The target was a DUF7146 domain-containing protein from Pseudomonadota.

Target sequence: MAQRYLELRSLWPLSEGLRFHPRCPFRPKPWTSYHPALLIAVREGRQLKAVQRIFLDPATARYRMKLMLGRPGAGAWQGEGEGSDTLALAEGFETAAAFTRLNAIRCWASMGARRYAHPRLPDTLRRLILAGDDDAEGRRAVEFAETIYARPGLVIERSFPPGHNDWADVLESMR

Starting nanobody, numbered sequentially along the chain: DVQLQASGGGSVQAGGSLRLSCVASQNLDDDWGLGWYRQVPGSQRERVALIFLDRIKYAGSVEGRFTISRDNAKNSIYLQMNNLKPEDSAVYYCRAFNLGSYWGQGTQVTVSS

The two are predicted to dock like this:
Amino acid sequence: MAQRYLELRSLWPLSEGLRFHPRCPFRPKPWTSYHPALLIAVREGRQLKAVQRIFLDPATARYRMKLMLGRPGAGAWQGEGEGSDTLALAEGFETAAAFTRLNAIRCWASMGARRYAHPRLPDTLRRLILAGDDDAEGRRAVEFAETIYARPGLVIERSFPPGHNDWADVLESMR
Amino acid sequence: DVQLQASGGGSVQAGGSLRLSCVASQNLDDDWGLGWYRQVPGSQRERVALIFLDRIKYAGSVEGRFTISRDNAKNSIYLQMNNLKPEDSAVYYCRAFNLGSYWGQGTQVTVSS
Repeated sequence: MAQRYLELRSLWPLSEGLRFHPRCPFRPKPWTSYHPALLIAVREGRQLKAVQRIFLDPATARYRMKLMLGRPGAGAWQGEGEGSDTLALAEGFETAAAFTRLNAIRCWASMGARRYAHPRLPDTLRRLILAGDDDAEGRRAVEFAETIYARPGLVIERSFPPGHNDWADVLESMR
Repeated sequence: DVQLQASGGGSVQAGGSLRLSCVASQNLDDDWGLGWYRQVPGSQRERVALIFLDRIKYAGSVEGRFTISRDNAKNSIYLQMNNLKPEDSAVYYCRAFNLGSYWGQGTQVTVSS
């Protein structure tokens, strides 16, 4: 299930900060139901702050909904690959993973547009790439993040997906 | 919509202090950047102080003299201004922003020599 979800997005194999739960609880009161879900770890440093649950449709391997469990604080999905003094930041897990696959740059995900400036980034960064979605909300999130992250010694750049709304779409278009 | 109401301005001699307050019409949670800006006639509005989560920034001209703070229980943002100089005279505006931006009506600060 999770493998097919990732394969449809050209993101397989990928396991960093991910787990599959075949019977993830979904609890609207008064009843709990159970569904397959991909779990995305949201961390501040090494501390797990929250988990985004991507509930999957078993028939299509598409997501049905995404729900945060816990308080994400200044956390993020911290991407795959080696750290460096260059980091990219995207809104969603899929977009961040796609950016890394296309550009070979580690990309964190804020896990939501309203959270785009929330993640506490490494103090050692010299270059931050704001890999935002190319729509009105995404561009506003990038502008806010530029304001928040600006500091002496940090170069901030914008990188919007060419010809597409997000970097996940760019990666899929190359299949 | 978020409505912001700024207060605490006034006249003071150089070297004096003032505390500006800004009350929001609703709870401003962790998703909001909060700031104070100032404007003199004929100039662009400039950022004085910014607070977002535990991250605080000041304009170089006020660092060490001004302190921004927030009280979430009172939906309030403050600017403590110490050792005021004539150059600090301006209309001060509070701002709350995330994916949109909302401004207070401003409060006048006048610092005499």

All structures and binding effects here were predicted from computer-built interfaces, and none was measured.

The first mutant, D29L+G33D, changed CDR1, where D29 grazed target R114 and G33 grazed target F144. Should the pair be adopted, the model predicted, the target would be held more weakly. No reliable binding pose emerged. A carboxylate beside the nonpolar ring of F144 may have been unfavorable, though the mutations were not tested separately. The starting nanobody remained the template, the design on which the next mutant was built.

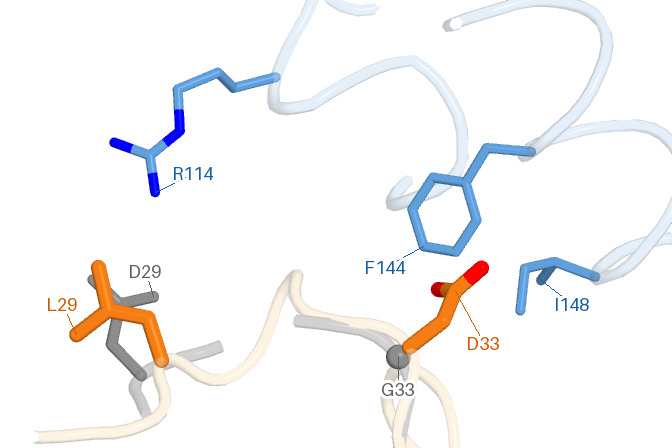
D29L+G33D laid onto the starting pose near target R114, F144 and I148, with old side chains gray, new ones orange and target residues blue. In every panel, a dashed line is a polar contact in that particular model; the text counts only contacts that most of the models share.

N98Y replaced a CDR3 asparagine that only brushed target F144. Given this mutation, the model expected essentially unaltered binding. The tyrosine lay against target R114 and hydrogen-bonded to it, and binder K57 gained a bond to the backbone of target T147. However, binder L50 and K57 stopped packing against target I148, so gains and losses may have cancelled. The mutation was not kept.

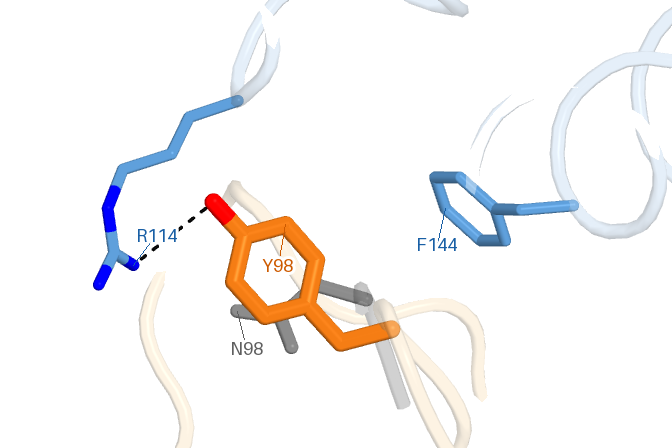
N98Y with target R114 and F144.

F97M replaced a CDR3 ring that rested on target F144 and T147. Against the template, it was a likely win on binding and was carried forward. Methionine touched the same helix residues, so the contacts did not explain the gain, although a flexible side chain may have fitted them more comfortably.

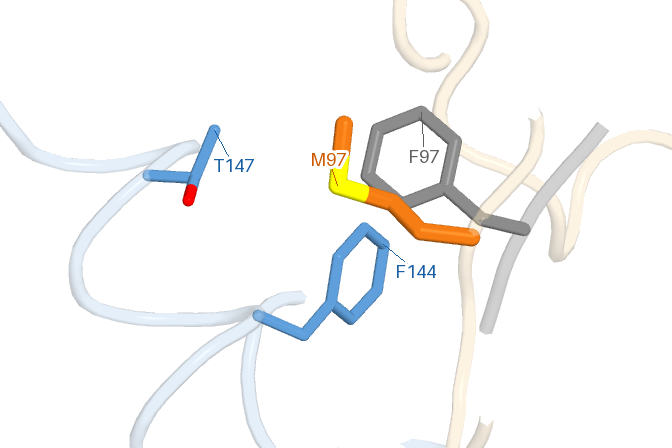
F97M with target F144 and T147.

G33W+M97Y changed that methionine, which lay on target F144 and T147, along with the CDR1 glycine at the edge of F144. Should both be adopted, the target was predicted to be held far more tightly, and this mutant became the template. W33 packed against target F144 and I148 and hydrogen-bonded to the backbone of target A117, while Y97 stayed on F144.

The pose also shifted. Binder D30 gained a salt bridge to target R71, and binder L50 moved from I148 to F144. Binder D31 lost its salt bridge to target R114 and now bonded to target H118 through its own backbone. Tryptophan plausibly suited the site because its indole can cover a nonpolar patch while donating a hydrogen bond, but the gain could be credited only to the pair.

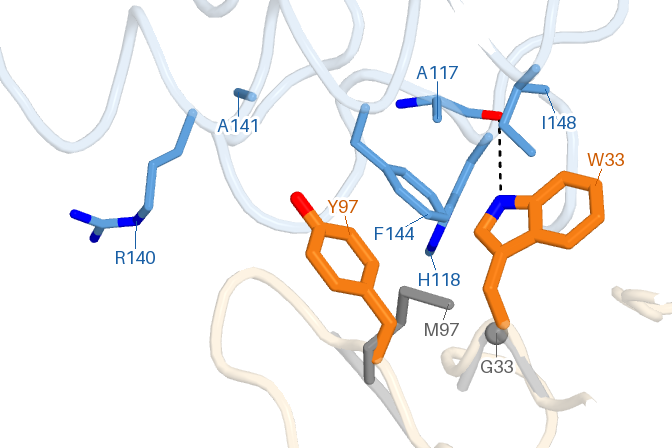
G33W+M97Y, with the old binder laid onto the new pose, near target A117, H118, F144 and I148.

L53I+N98Y altered a CDR2 leucine that now sat on target G73 and the CDR3 asparagine that now lay against target R114, bonding to it through the binder backbone. Given the pair, the model expected greatly diminished binding, so the template stood. I53 and Y98 kept their packing partners, but the bond to R114 disappeared. Binder L50 also left target F144, and binder K57 lost its bond to the backbone of target A150. Either mutation might have disturbed the wider fit.

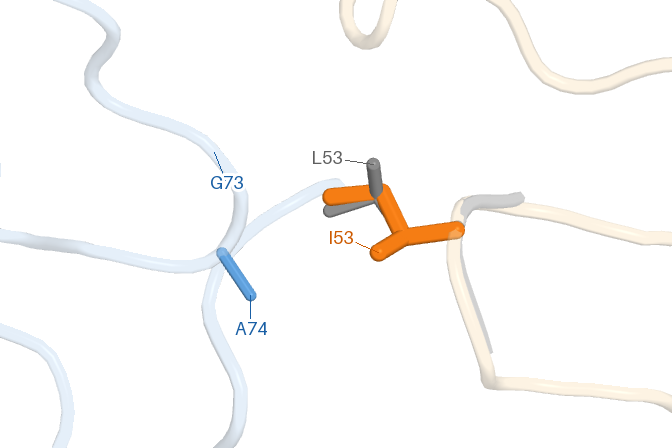
L53I with target G73 and A74.

N98Y was then made alone, replacing the same asparagine at target R114. Against the template, it likely lost heavily on binding and was set aside. Y98 still lay on R114, but the backbone hydrogen bond was again missing, as was the contact between binder L50 and target F144. A mutation tolerated in the starting design was thus enough for a large predicted loss here, perhaps because the ring fitted this template's arrangement less easily.

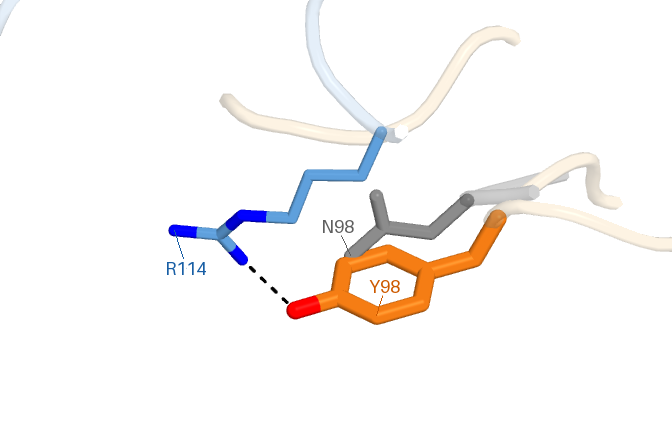
N98Y with target R114.

L53G+L99F removed the CDR2 side chain on target G73 and enlarged a CDR3 leucine nestled among target A113, R114, E137 and A141. Should these be adopted, the modelled hold on the target would be far weaker, and neither was kept. The binder could not be placed with confidence. Phenylalanine may have been too bulky for the leucine's niche, or glycine may have loosened CDR2.

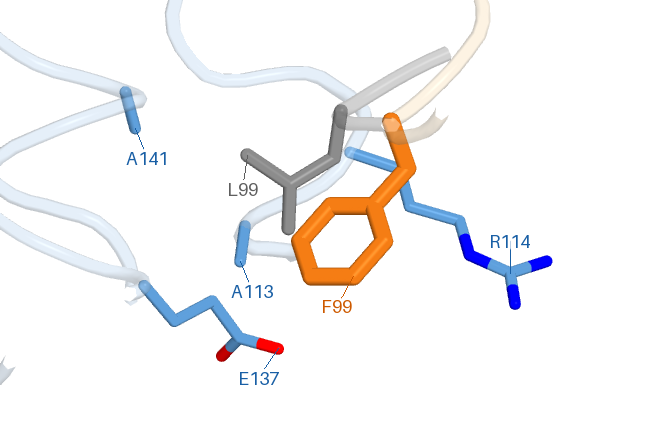
L99F with target A113, R114, E137 and A141.

D31N+K57S removed a charge from each of CDR1 and CDR2. The backbone of D31 bonded to target H118, while K57 lay on target I148 and bonded to the backbones of target I148 and A150. Given both mutations, the model expected improved binding, and the mutant became the template. N31 kept the bond to H118, whereas S57 only skimmed target T147 and I148. Binder L50 regained I148, and binder D54 came near the like-charged target E44. A shorter residue at 57 may have let L50 settle onto the helix, but the share due to each mutation was unresolved.

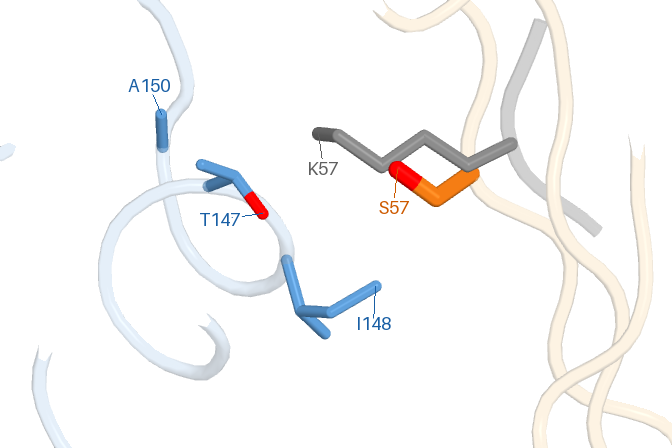
K57S with target T147, I148 and A150.

D30N neutralized the CDR1 aspartate that formed a salt bridge with target R71. Against the template, it likely lost on binding by a wide margin and was dropped. No dependable pose was found. Since asparagine nearly matches aspartate in size and shape, the negative charge facing R71 was probably what mattered.

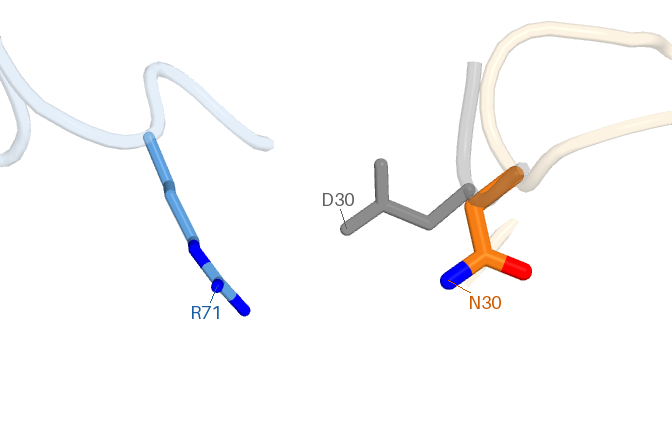
D30N with target R71.

G100T added a side chain at a CDR3 position that had no consistent contact with the target. Should it be adopted, the target was expected to be held about equally tightly. The threonine just reached target R114, apparently too lightly to matter, and the template kept its glycine.

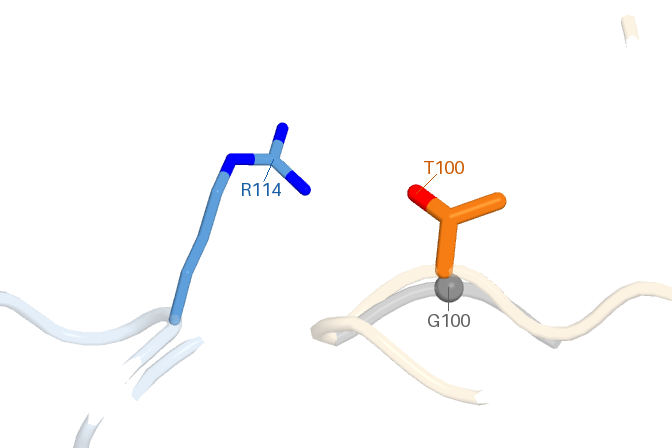
G100T with target R114.

N31D+W33A restored the aspartate whose backbone position faced target H118 and cut back the tryptophan that covered target F144 and I148 and bonded to the backbone of target A117. Given these mutations, the model expected sharply diminished binding and offered no trustworthy pose. Both were discarded. D31 had supported a defined pose in earlier templates, which made removal of the indole the likelier main cause.

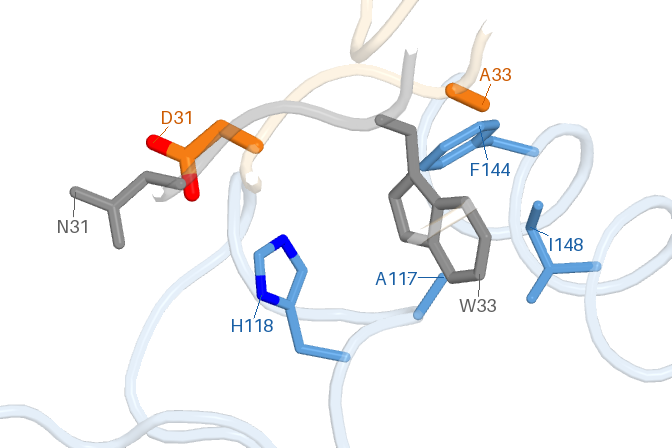
N31D+W33A with target A117, H118, F144 and I148.

N98Y+G100T combined changes to the asparagine held against target R114 and the glycine that lacked a steady partner. Against the template, the pair likely tied on binding and was not carried forward. Y98 packed against target R114 and H118 without the old backbone bond, T100 made no lasting contact, and binder W33 lost its bond to target A117. The added packing, and the separation of binder D54 from target E44, may have compensated. Whether G100T or the inherited D31N+K57S made tyrosine tolerable again was unclear.

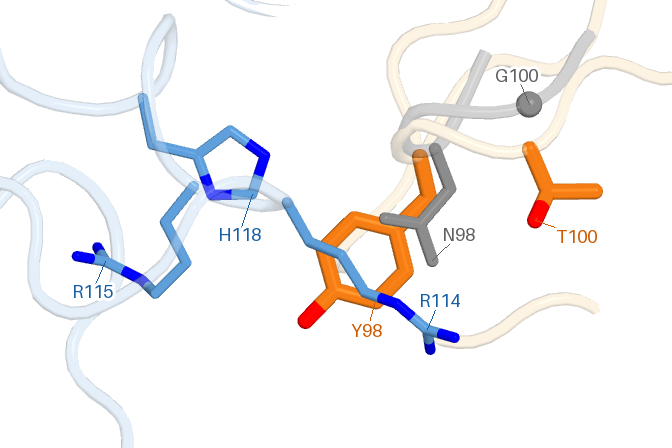
N98Y+G100T with target R114, R115 and H118.

Y97R+L99R put arginines in place of the tyrosine on target F144 and the leucine among target A113, R114, E137 and A141. Should they be adopted, the predicted grip on the target would be much weaker, so the template was retained. The model did not settle on a pose. Although E137 offered an opposite charge, the arginines probably sacrificed nonpolar packing and may have been repelled by target R114 and R140.

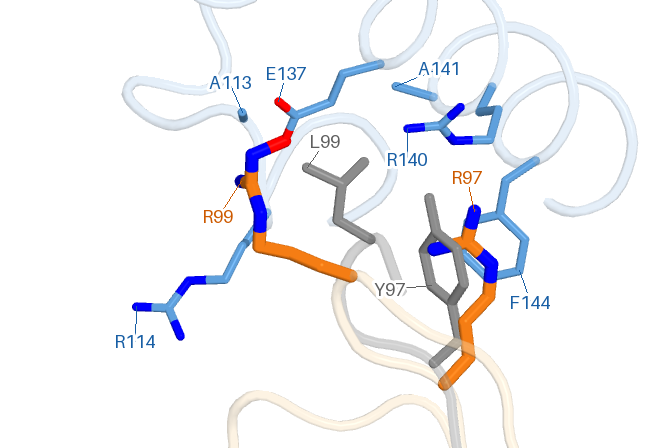
Y97R+L99R with target A113, R114, E137, R140, A141 and F144.

L53I+N98Y was revisited on the template carrying D31N+K57S, where L53 still met target G73 and N98 still met target R114. Given the pair, the model expected diminished binding, and it was rejected. I53 stayed on G73 and Y98 lay against target R114 and H118, but the hydrogen bonds from binder position 98 to R114 and from binder W33 to target A117 were lost. The same bonds were missing in N98Y+G100T, which tied, so they did not fully explain this result.

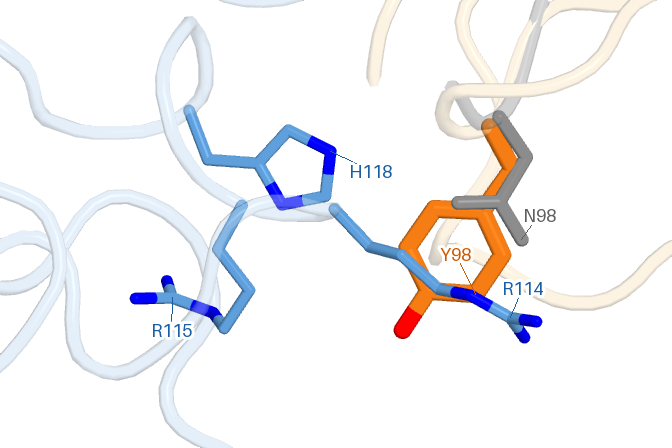
N98Y with target R114, R115 and H118.

Y97D+G100V replaced the tyrosine lying on target F144 and the CDR3 glycine that had no regular contact. Against the template, this mutant likely lost a great deal of binding and was not kept. D97 scarcely reached F144, V100 found no stable partner, and binder N31 lost its backbone bond to target H118. Trading a ring for a short, charged group on a nonpolar surface seemed the likelier cause, though valine could also have strained the loop.

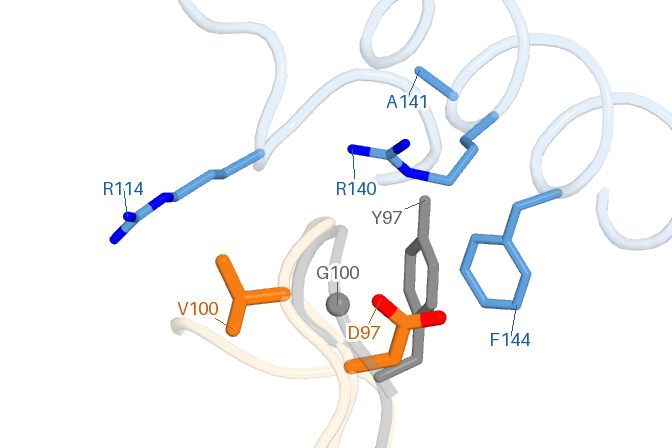
Y97D+G100V with target R114, R140, A141 and F144.

F52H+L99F changed the CDR2 phenylalanine spanning target G73, A74 and H118, together with the leucine among target A113, R114, E137 and A141. Should both be adopted, the target was computed to be held far more weakly, and the template stayed as it was. No convincing pose resulted. Both mutants containing L99F behaved this way, consistent with limited room at 99, but L99F was never tested alone and the more polar histidine may also have hurt.

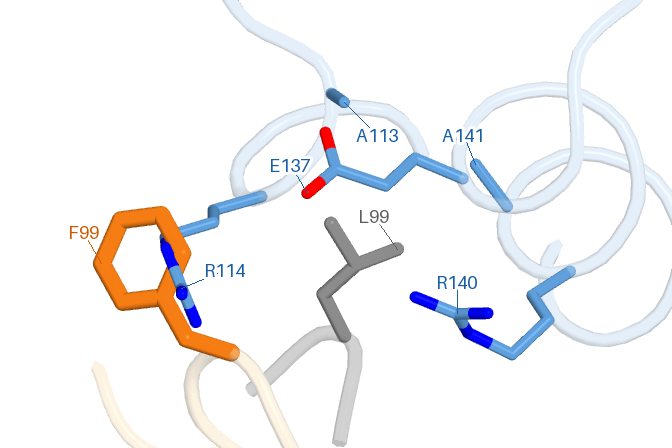
L99F laid onto the template's pose near target A113, R114, E137, R140 and A141.

The best design overall carried D31N+G33W+K57S+F97Y. It had a confidently modelled interface and was predicted to bind far better than the starting nanobody.

Final sequence: DVQLQASGGGSVQAGGSLRLSCVASQNLDDNWWLGWYRQVPGSQRERVALIFLDRISYAGSVEGRFTISRDNAKNSIYLQMNNLKPEDSAVYYCRAYNLGSYWGQGTQVTVSS

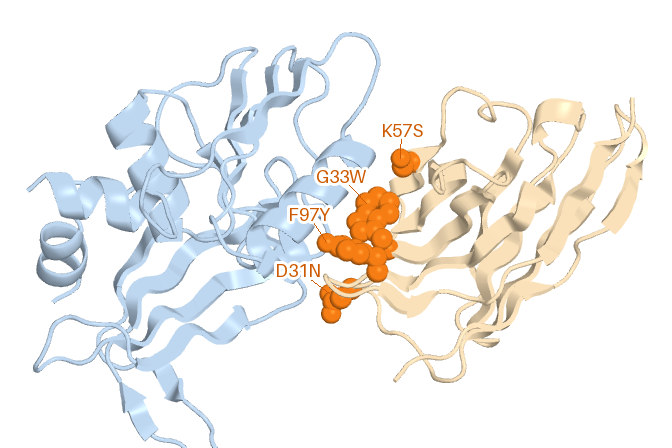
The whole final complex, with the target pale blue, the binder pale orange and side chains that differ from the start as orange spheres.

The predictions favored a binder that covered target F144 and I148 with large nonpolar side chains. Binder W33 and L50 reached both, and binder Y97 and R95 added packing on F144. Beside that patch, the favored design set a leucine at 99 among target A113, R114, E137 and A141, with binder F52 and L53 on the loop around target G73. The clearest polar preference was a negative charge at binder 30, facing target R71. Binder N31 and N98 bonded through their backbones to target H118 and R114, respectively. Binder D54 paired with target R120, and binder R55 bonded to the target backbone from A117 to P119, though neither position was varied. Serine served at binder 57 alongside N31, and threonine at 100 added nothing evident.

The predictions argued against neutralizing binder D30 and, on the evidence of paired mutations only, against small or acidic residues at 33, charges at 97 or 99, and phenylalanine at 99. Tyrosine at 98 never improved predicted binding, and its mutants ranged from a tie to a large loss, so a mutation tolerated on one template needed checking again on the next.